Mutating an antibody Fv against a lactose-specific EIIA protein

The target is the lactose-specific EIIA component of the phosphotransferase system (PTS) from Heyndrickxia, possibly a single domain of it.

Target sequence: MNLFAFQLISKAGDSFSMMMEGLENAKAGNIVEAKKLMKDAKDTLNEAHKIHTELLVKEAQGETITYSPILVHAQDHMTKASLADIFINEQINLYQIIFEMKEGKVV

Starting design: VH: EVQLQQPGPVLVKPGASVRMSCKASGYIFDAYRMNWVKQSHGKSLEWIGIILPYAGLKKYNQKFKGKATLTVDTSSSTAYMELNSLTSEDSAVYYCTRLHFYGNSGTYESYWGQGTSVTVSS VL: DVVLTQTPLSLPVNIGDQASISCKSTKSVLNDRGLNRLDWYLQKPGQSPQLLIYLASNRYSGVPDRFSGSGSGTDFTLKISRVEAEDLGVYYCFQDLKDSTFGSGTKLEIK

Structure prediction before any mutation:
Amino acid sequence: MNLFAFQLISKAGDSFSMMMEGLENAKAGNIVEAKKLMKDAKDTLNEAHKIHTELLVKEAQGETITYSPILVHAQDHMTKASLADIFINEQINLYQIIFEMKEGKVV
Amino acid sequence: EVQLQQPGPVLVKPGASVRMSCKASGYIFDAYRMNWVKQSHGKSLEWIGIILPYAGLKKYNQKFKGKATLTVDTSSSTAYMELNSLTSEDSAVYYCTRLHFYGNSGTYESYWGQGTSVTVSS
Amino acid sequence: DVVLTQTPLSLPVNIGDQASISCKSTKSVLNDRGLNRLDWYLQKPGQSPQLLIYLASNRYSGVPDRFSGSGSGTDFTLKISRVEAEDLGVYYCFQDLKDSTFGSGTKLEIK
């Protein structure tokens, strides 16, 4: 049980760190790097979702899942990363539009 | 590997419209601009316009406003150009291209489709 | 509107000759960061255009060092120090300061 919780925390944390690096790249005008980081962040978050799904399958098959503060904490990290994925992607897209307008490529 | 795939030659009648595709692969489609270029036989290249795929924002060469319409389908990584009210002067090869773009490592990148030949004849 | 005029329109050469192609713009292509937004393309027979030089003077990846670009503002030159058979085709200058424009083209051909 705690192994799953630590894996979830680790993957969600790595994903969130990549998203924040993506946003910093977008602020600096490095839009392609920002979008590559967001793709990598999404893949890492999807790995966490796969681990979490394995836990849900075990519960549905009748295994007793010990409920613990560390597991709740891990699920909070996953929720934070999932929300950040949505909002940071929109912020990066806004920076992309700003830089394209500054370059005179669109109106 | 970056590829821009365009359909083969088309024959169309005057007054009709044609819509051609540019299927992109090997890169993050909505991170890059897409340009369209016309080349009439024995003539220079003409820039038609540019589109930013994510936002659908676009800019046209004044010569092609009202003639060309640029769109994208980001879910299929495909850019489209429609030409209306075709005349013999629209007979040309039409390219989709990432003319140039500042790459991840600070290098410029340029990729072109193979072109779609449009022939307008009665 | 920015118009790019290339001279000559046709340039017959022998293998091993030097070649020089001029591109003149009706407006400066120098942006507010000091970069000349002018590129050079080669279109070989039956092929799509390929990038040779970007930002006036930088060779694109894989382009031989016999190609060089120079100039600033409104006047630009592409030079080929020793023409080879693979260099045949039509050369275009291109600007993208705001909108985008191709030059009139220069056909490089063997005498």
């Amino acid at each position: 049980m705690n192994l799953f919780a630590f894996q979830l925390i680790s993957k969600a944390g790595d994903s969130f760190s990549m998203m924040m690096e993506g946003l910093e790249n977008a602020k600096a005008g490095n839009i392609v790097e920002a979008k590559k980081l967001m793709k990598d962040a999404k893949d890492t978050l999807n790995e966490a979702h796969k681990i979490h799904t394995e836990l849900l399958v075990k519960e549905a098959q009748g295994e007793t899942i010990t409920y613990s503060p560390i597991l709740v904490h891990a699920q909070d990290h996953m929720t934070k990363a999932s929300l950040a994925d949505i909002f940071i992607n929109e912020q990066i897209n806004l920076y992309q539009i700003i830089f394209e307008m500054k370059e005179g490529k669109v109106v | 590997e970056v590829q821009l795939q365009q359909p083969g030659p088309v024959l169309v009648k005057p007054g009709a419209s044609v819509r051609m595709s540019c299927k992109a692969s090997g890169y993050i489609f909505d991170a890059y601009r897409m340009n369209w270029v016309k080349q009439s036989h024995g003539k220079s290249l003409e820039w038609i316009g540019i589109i930013l795929p994510y936002a659908g924002l676009k800019k046209y060469n004044q010569k092609f406003k009202g003639k060309a319409t640029l769109t994208v389908d980001t879910s299929s990584s495909t850019a489209y150009m429609e030409l209306n009210s075709l005349t013999s002067e629209d007979s040309a090869v039409y390219y989709c291209t990432r003319l140039h773009f500042y790459g991840n490592s600070g290098t410029y990148e340029s990729y072109w489709g193979q072109g779609t030949s449009v022939t307008v004849s009665s | 509107d920015v118009v790019l005029t290339q001279t000559p329109l046709s340039l017959p050469v022998n293998i091993g000759d030097q070649a020089s192609i001029s591109c003149k713009s009706t407006k400066s292509v120098l942006n507010d960061r000091g970069l000349n937004r002018l590129d050079w393309y080669l279109q070989k027979p039956g092929q799509s255009p390929q990038l040779l030089i970007y930002l006036a003077s930088n060779r694109y990846s894989g382009v031989p060092d016999r190609f060089s670009g120079s100039g600033s503002g409104t006047d630009f030159t592409l030079k080929i120090s020793r023409v080879e058979a693979e260099d045949l085709g039509v050369y275009y200058c291109f600007q993208d300061l705001k909108d985008s424009t191709f030059g009139s083209g220069t056909k490089l051909e063997i005498k």

Heavy-chain residues carry the prefix H:, light-chain residues L:, and target residues none. Numbering runs sequentially along each chain, not by an antibody scheme. All structures and binding changes here are computed, and none has been checked by measurement.

The starting Fv sits across two helical stretches and the target's C-terminal tail. CDR-H1 lies on V32, K35 and K36, with H:D30 forming a salt bridge to K35, and CDR-H3 also touches V32. CDR-H2 runs from E90 and N93 past I97 to the tail. From the light chain, L:R33 pairs with E103 and L:D96 with K105. Each variant is made from, and compared with, the best design so far, called the incumbent.

Problem. H:A31 packs on V32, H:Y54 hydrogen-bonds to E90 and N93, and L:K98 grazes G104 and K105. What does H:A31N/H:Y54F/L:K98L do?

Solution. Predicted binding is reduced, and the variant cannot be docked with confidence. Losing the tyrosine hydroxyl or crowding V32 could contribute, but the mutations cannot be separated.

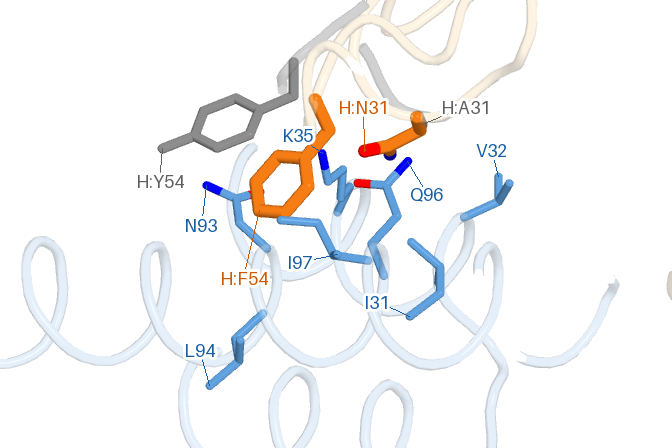
H:Y54F and H:A31N on the earlier pose near V32, K35 and N93, with old side chains gray, new ones orange and target residues blue. The close-ups each come from a single predicted structure, whose polar contacts are dashed; the discussion ignores those that don't recur across predictions.

Problem. H:G103, in CDR-H3, has no lasting contact with the target. How does H:G103R fare?

Solution. It is predicted to bind far better and becomes the incumbent. The arginine hydrogen-bonds to the A28 backbone, packs on G29 and forms a salt bridge with the target's E103. Its length and charge probably let it tie the two target segments together. Nearby, H:H100 and H:Y102 replace H:F101 and H:N104 on V32, and H:R33 also pairs with E103.

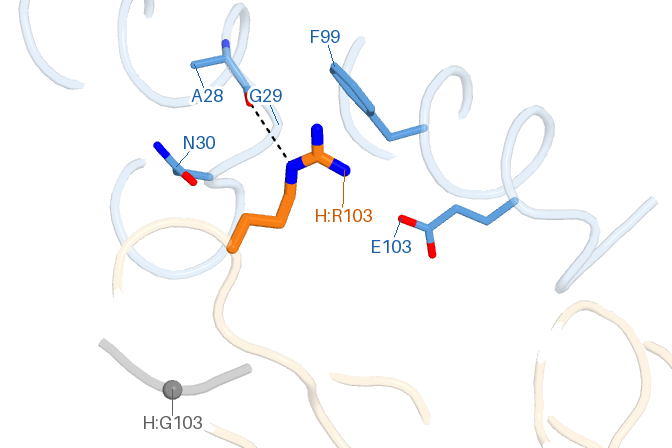
H:G103R with A28, G29 and E103, the old binder overlaid on the new pose.

Problem. H:H100 rests on V32, H:R103 engages A28, G29 and E103, and H:N104 now hydrogen-bonds to E33. What follows from H:H100N/H:R103G/H:N104G?

Solution. The variant is predicted to bind worse. H:N100 has no stable contact, the glycines only skim the region around N30, and H:F101 returns to V32 in place of H:Y102. Removing the arginine is a likely contributor, though the other mutations give up contacts too.

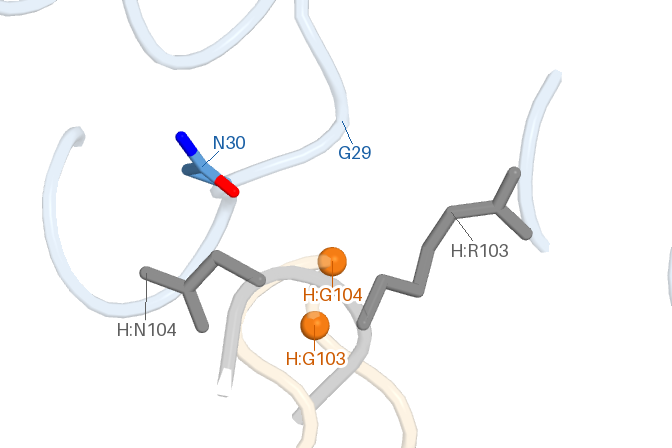
H:R103G and H:N104G beside G29 and N30, the old binder overlaid on the new pose.

Problem. H:I28, in CDR-H1, packs on K36. What is the effect of H:I28V?

Solution. Predicted binding is reduced. Valine only brushes K35, K36 and K39. Lysine's hydrocarbon stem offers a nonpolar surface, and with one carbon fewer, valine seems too short to rest on it.

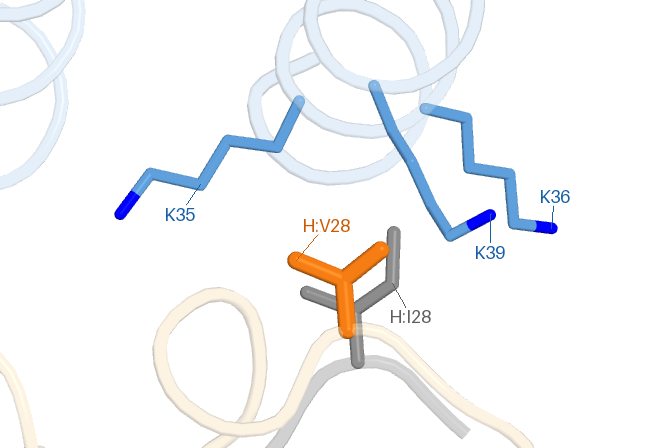
H:I28V beside K35, K36 and K39.

Problem. H:L52 packs on Q96 and E100, H:L57 on V106, and H:R103 spans A28, G29 and E103. How does H:L52F/H:L57P/H:R103T compare?

Solution. It is predicted to bind far worse, with no reliable pose. Threonine lacks arginine's reach and charge, phenylalanine may crowd the helix, and proline may distort CDR-H2. Any of these could be responsible.

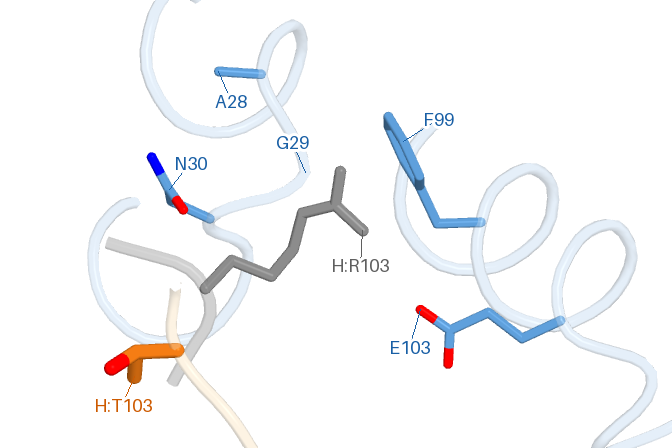
H:R103T on the earlier pose, near A28, G29 and E103.

Problem. In the incumbent, H:Y54 packs on N93 and I97. What happens with H:Y54M?

Solution. Predicted binding is essentially unchanged, so tyrosine stays. Methionine packs on N93, Q96 and I97. A flexible nonpolar chain apparently does as well as the ring in this pose, where the tyrosine has no steady hydrogen bond to lose.

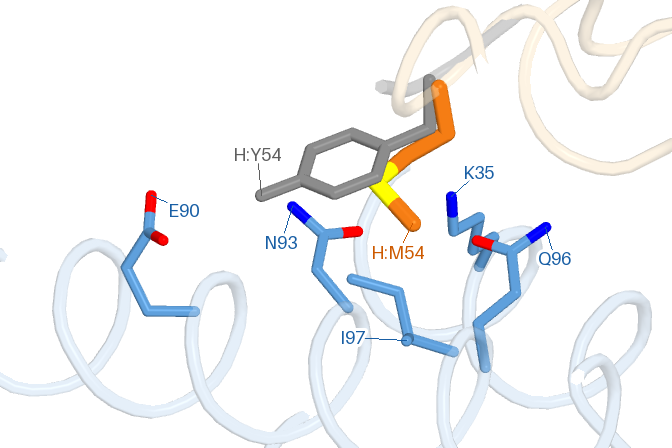
H:Y54M against N93, Q96 and I97.

Problem. H:K58, in CDR-H2, lightly touches V106 and V107. What does H:K58E do?

Solution. The mutation reduces predicted binding. Glutamate barely reaches V107, and such faint contacts do not explain the result. One possibility is that a negative charge is unwelcome near the end of the target chain.

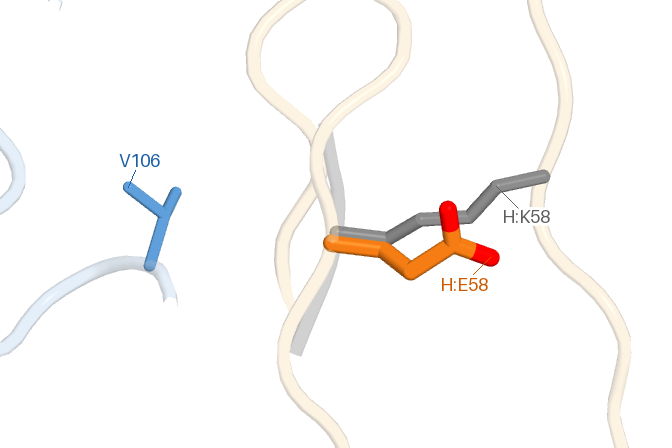
H:K58E near V106.

Problem. H:K58 grazes the tail, H:H100 packs on V32, and H:N104 packs on and hydrogen-bonds to E33. How does H:K58T/H:H100Y/H:N104K fare?

Solution. Predicted binding is improved, and all three mutations pass into the incumbent. H:T58 makes a backbone-to-backbone hydrogen bond with V107, and H:Y100 keeps the packing on V32. H:K104 lies on N30 and E33, hydrogen-bonding to N25 and, through backbone, to N30.

Elsewhere, H:Y54 regains its bond to E90 and H:A31 gains a backbone bond to Q96. H:R33 loses both its salt bridge with E103 and its close approach to the like charge of K105. The added hydrogen bonds may explain the gain, but no single mutation can be credited.

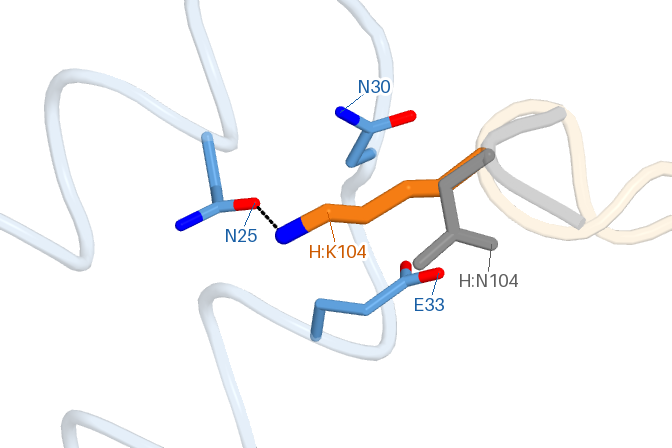
H:N104K with N25, N30 and E33.

Problem. L:K98, in CDR-L3, makes only glancing contact with E103, G104 and K105. What comes of L:K98S?

Solution. Predicted binding is about unchanged, and lysine is kept. Serine hydrogen-bonds to the G104 backbone, and H:K59 gains packing on V107. At the edge of an interface, a new hydrogen bond may do little more than replace one to water.

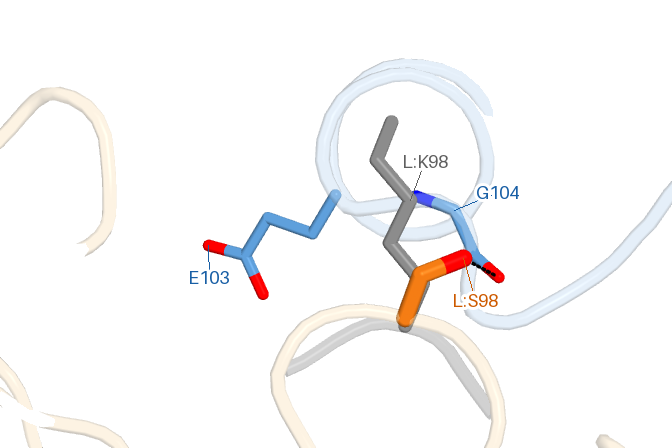
L:K98S beside E103 and G104.

Problem. H:R33, in CDR-H1, packs on E100 and K105 and forms a salt bridge with E100. What is the effect of H:R33L?

Solution. This variant is predicted to bind better and takes over as incumbent. Leucine keeps the packing on both residues without the salt bridge, and H:L52 gains contact with I97. Burying arginine's charge beside K105 may have cost more than the bridge returned, whereas leucine can simply cover the hydrocarbon parts of these side chains.

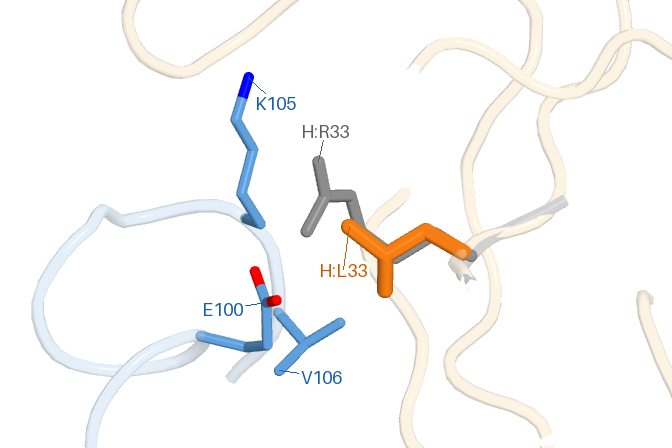
H:R33L with E100, K105 and V106.

Problem. H:A31 packs on V32 and K35. How does H:A31Q compare?

Solution. Predicted binding is sharply reduced, and no dependable pose emerges. Alanine's methyl group probably sits in a snug, largely nonpolar space that suits a longer, polar side chain poorly.

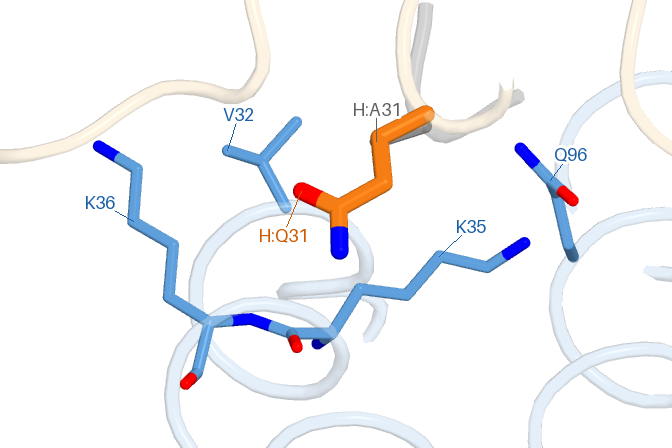
H:A31Q on the earlier pose, near V32, K35 and Q96.

Problem. H:K59 hydrogen-bonds to the G104 backbone and packs on K105. What does H:K59Y do?

Solution. The variant is predicted to bind far worse, and its placement is uncertain. A slim, flexible lysine can bring its amino group to a backbone carbonyl, a geometry that a rigid ring probably cannot copy.

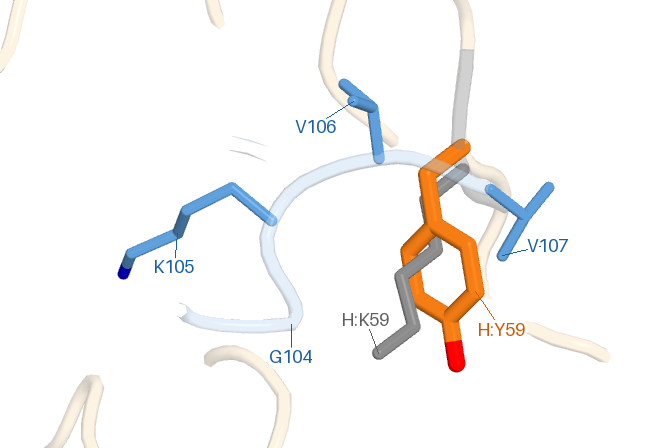
H:K59Y on the earlier pose, beside G104 to V107.

Problem. H:A31 touches V32 and K35, H:Y32 packs on V32, and H:L52 rests on Q96 and I97. What follows from H:A31M/H:Y32V/H:L52M?

Solution. Predicted binding is greatly reduced, with no trustworthy pose. All the replacements are hydrophobic, which suggests that shape matters too. Methionine may overfill position 31 and valine may leave V32 less covered, though neither effect is isolated.

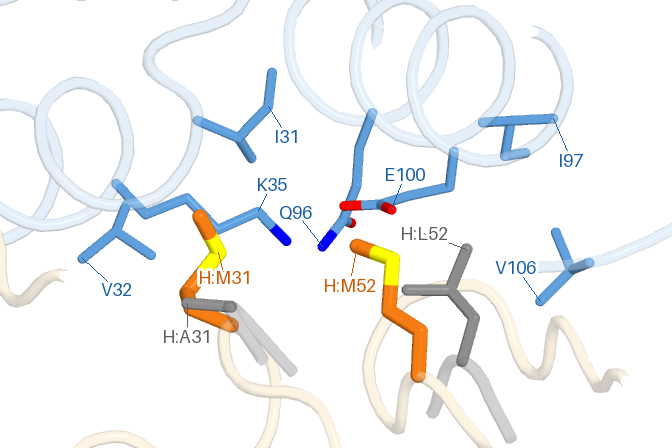
H:L52M and H:A31M on the earlier pose, near V32, K35, Q96 and I97.

Problem. H:A31 sits on V32 and K35, H:Y54 bonds to E90 while packing on N93 and I97, and H:L57 covers I97 and V106. How does H:A31S/H:Y54F/H:L57K fare?

Solution. It is predicted to bind much worse and cannot be placed confidently. Serine is small, so bulk at position 31 is an unlikely explanation here. Its polarity, the lost tyrosine hydroxyl or a charge against I97 and V106 could each matter.

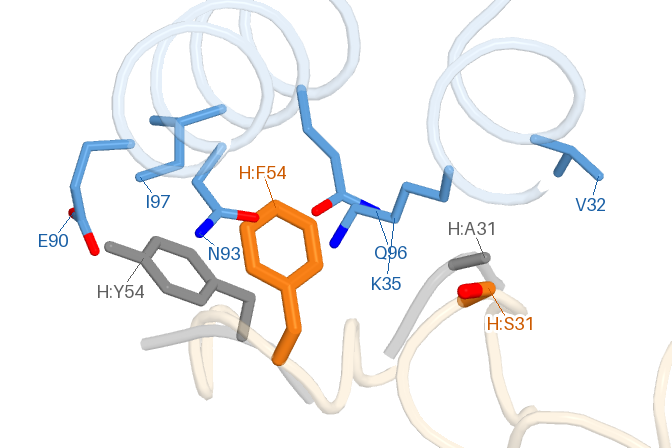
H:Y54F and H:A31S on the earlier pose, near V32, K35, E90 and N93.

Problem. H:A31 packs on V32 and K35, H:L57 packs on I97 and V106, and the H:T58 backbone bonds to V107. What happens with H:A31R/H:L57S/H:T58K?

Solution. Predicted binding is strongly reduced, and the pose is unresolved. Arginine would put bulk and positive charge beside K35, while serine would uncover a nonpolar patch. Earlier incumbents carried H:K58, making that reversion the weakest suspect.

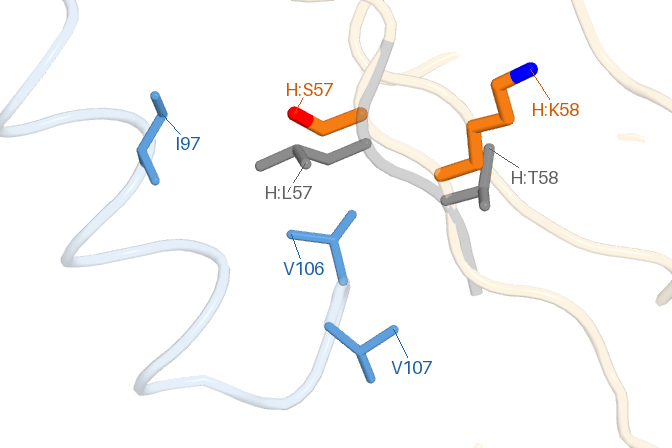
H:L57S and H:T58K on the earlier pose, near I97, V106 and V107.

Problem. H:K59 engages G104 and K105, L:D96 has a backbone hydrogen bond with K105, and L:K98 skims the same loop. What is the effect of H:K59R/L:D96I/L:K98Y?

Solution. The variant is predicted to bind far worse, without a credible pose. Arginine keeps the charge but has a broader tip, and isoleucine removes an acid near K105. Together the mutations may spoil the fit around the tail, but their shares are unknown.

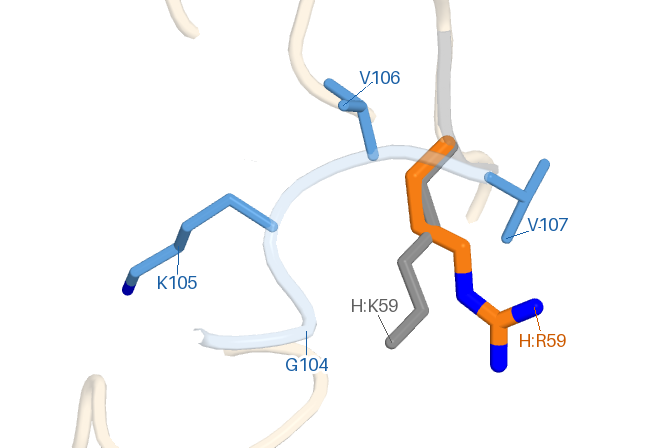
H:K59R on the earlier pose, beside G104 to V107.

Problem. H:Y54 contacts E90, N93 and I97, H:K59 holds G104 and K105, and H:Y100 packs on V32. How does H:Y54I/H:K59Y/H:Y100I compare?

Solution. Predicted binding is severely reduced, and no pose is well supported. H:K59Y alone gives a large predicted loss and could account for this one, so little can be inferred about either isoleucine.

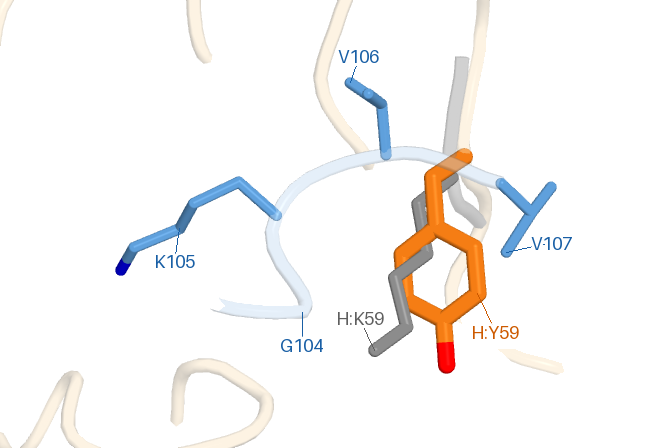
H:K59Y on the earlier pose, with G104, K105, V106 and V107.

The best design overall carries H:R33L/H:K58T/H:H100Y/H:G103R/H:N104K. It is predicted to bind far better than the start, and its modelled interface is moderately confident.

Final design: VH: EVQLQQPGPVLVKPGASVRMSCKASGYIFDAYLMNWVKQSHGKSLEWIGIILPYAGLTKYNQKFKGKATLTVDTSSSTAYMELNSLTSEDSAVYYCTRLYFYRKSGTYESYWGQGTSVTVSS VL: DVVLTQTPLSLPVNIGDQASISCKSTKSVLNDRGLNRLDWYLQKPGQSPQLLIYLASNRYSGVPDRFSGSGSGTDFTLKISRVEAEDLGVYYCFQDLKDSTFGSGTKLEIK

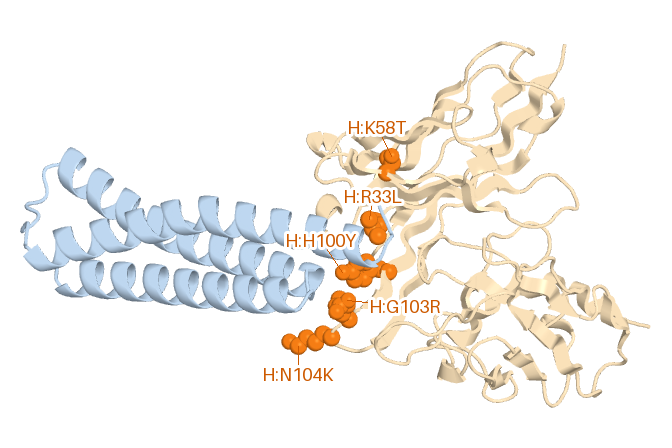
The final complex, target pale blue and binder pale orange, with side chains that differ from the start as orange spheres.

Against this target, the predictions favor a long, positive side chain at H:103, reaching across G29 to E103, and nonpolar leucine over arginine at H:33, against E100 and K105. They also favor keeping alanine at H:31 against V32 and K35, isoleucine at H:28 along K36, and lysine at H:59 for the G104 backbone. Single mutations support each of these choices.

H:T58, H:Y100 and H:K104 are favored as a set, supplying a backbone bond to V107, a ring on V32 and a long side chain over N30 and E33. H:Y32 on V32, H:L52 and H:L57 around I97, and L:D96 at K105 also carry the modelled interface, but were changed only in combinations. The salt bridge from H:D30 to K35 persists untested. There is some latitude at H:54, where methionine matches tyrosine in an earlier pose, and at L:98, which accepts serine.

The predictions argue against enlarging H:31, shortening H:28, or placing an acid at H:58 or an aromatic ring at H:59. More tentatively, they discourage polar replacements at H:57. An extra hydrogen bond or salt bridge does not by itself improve predicted binding, and seems to help only where the rest of the side chain suits its surroundings.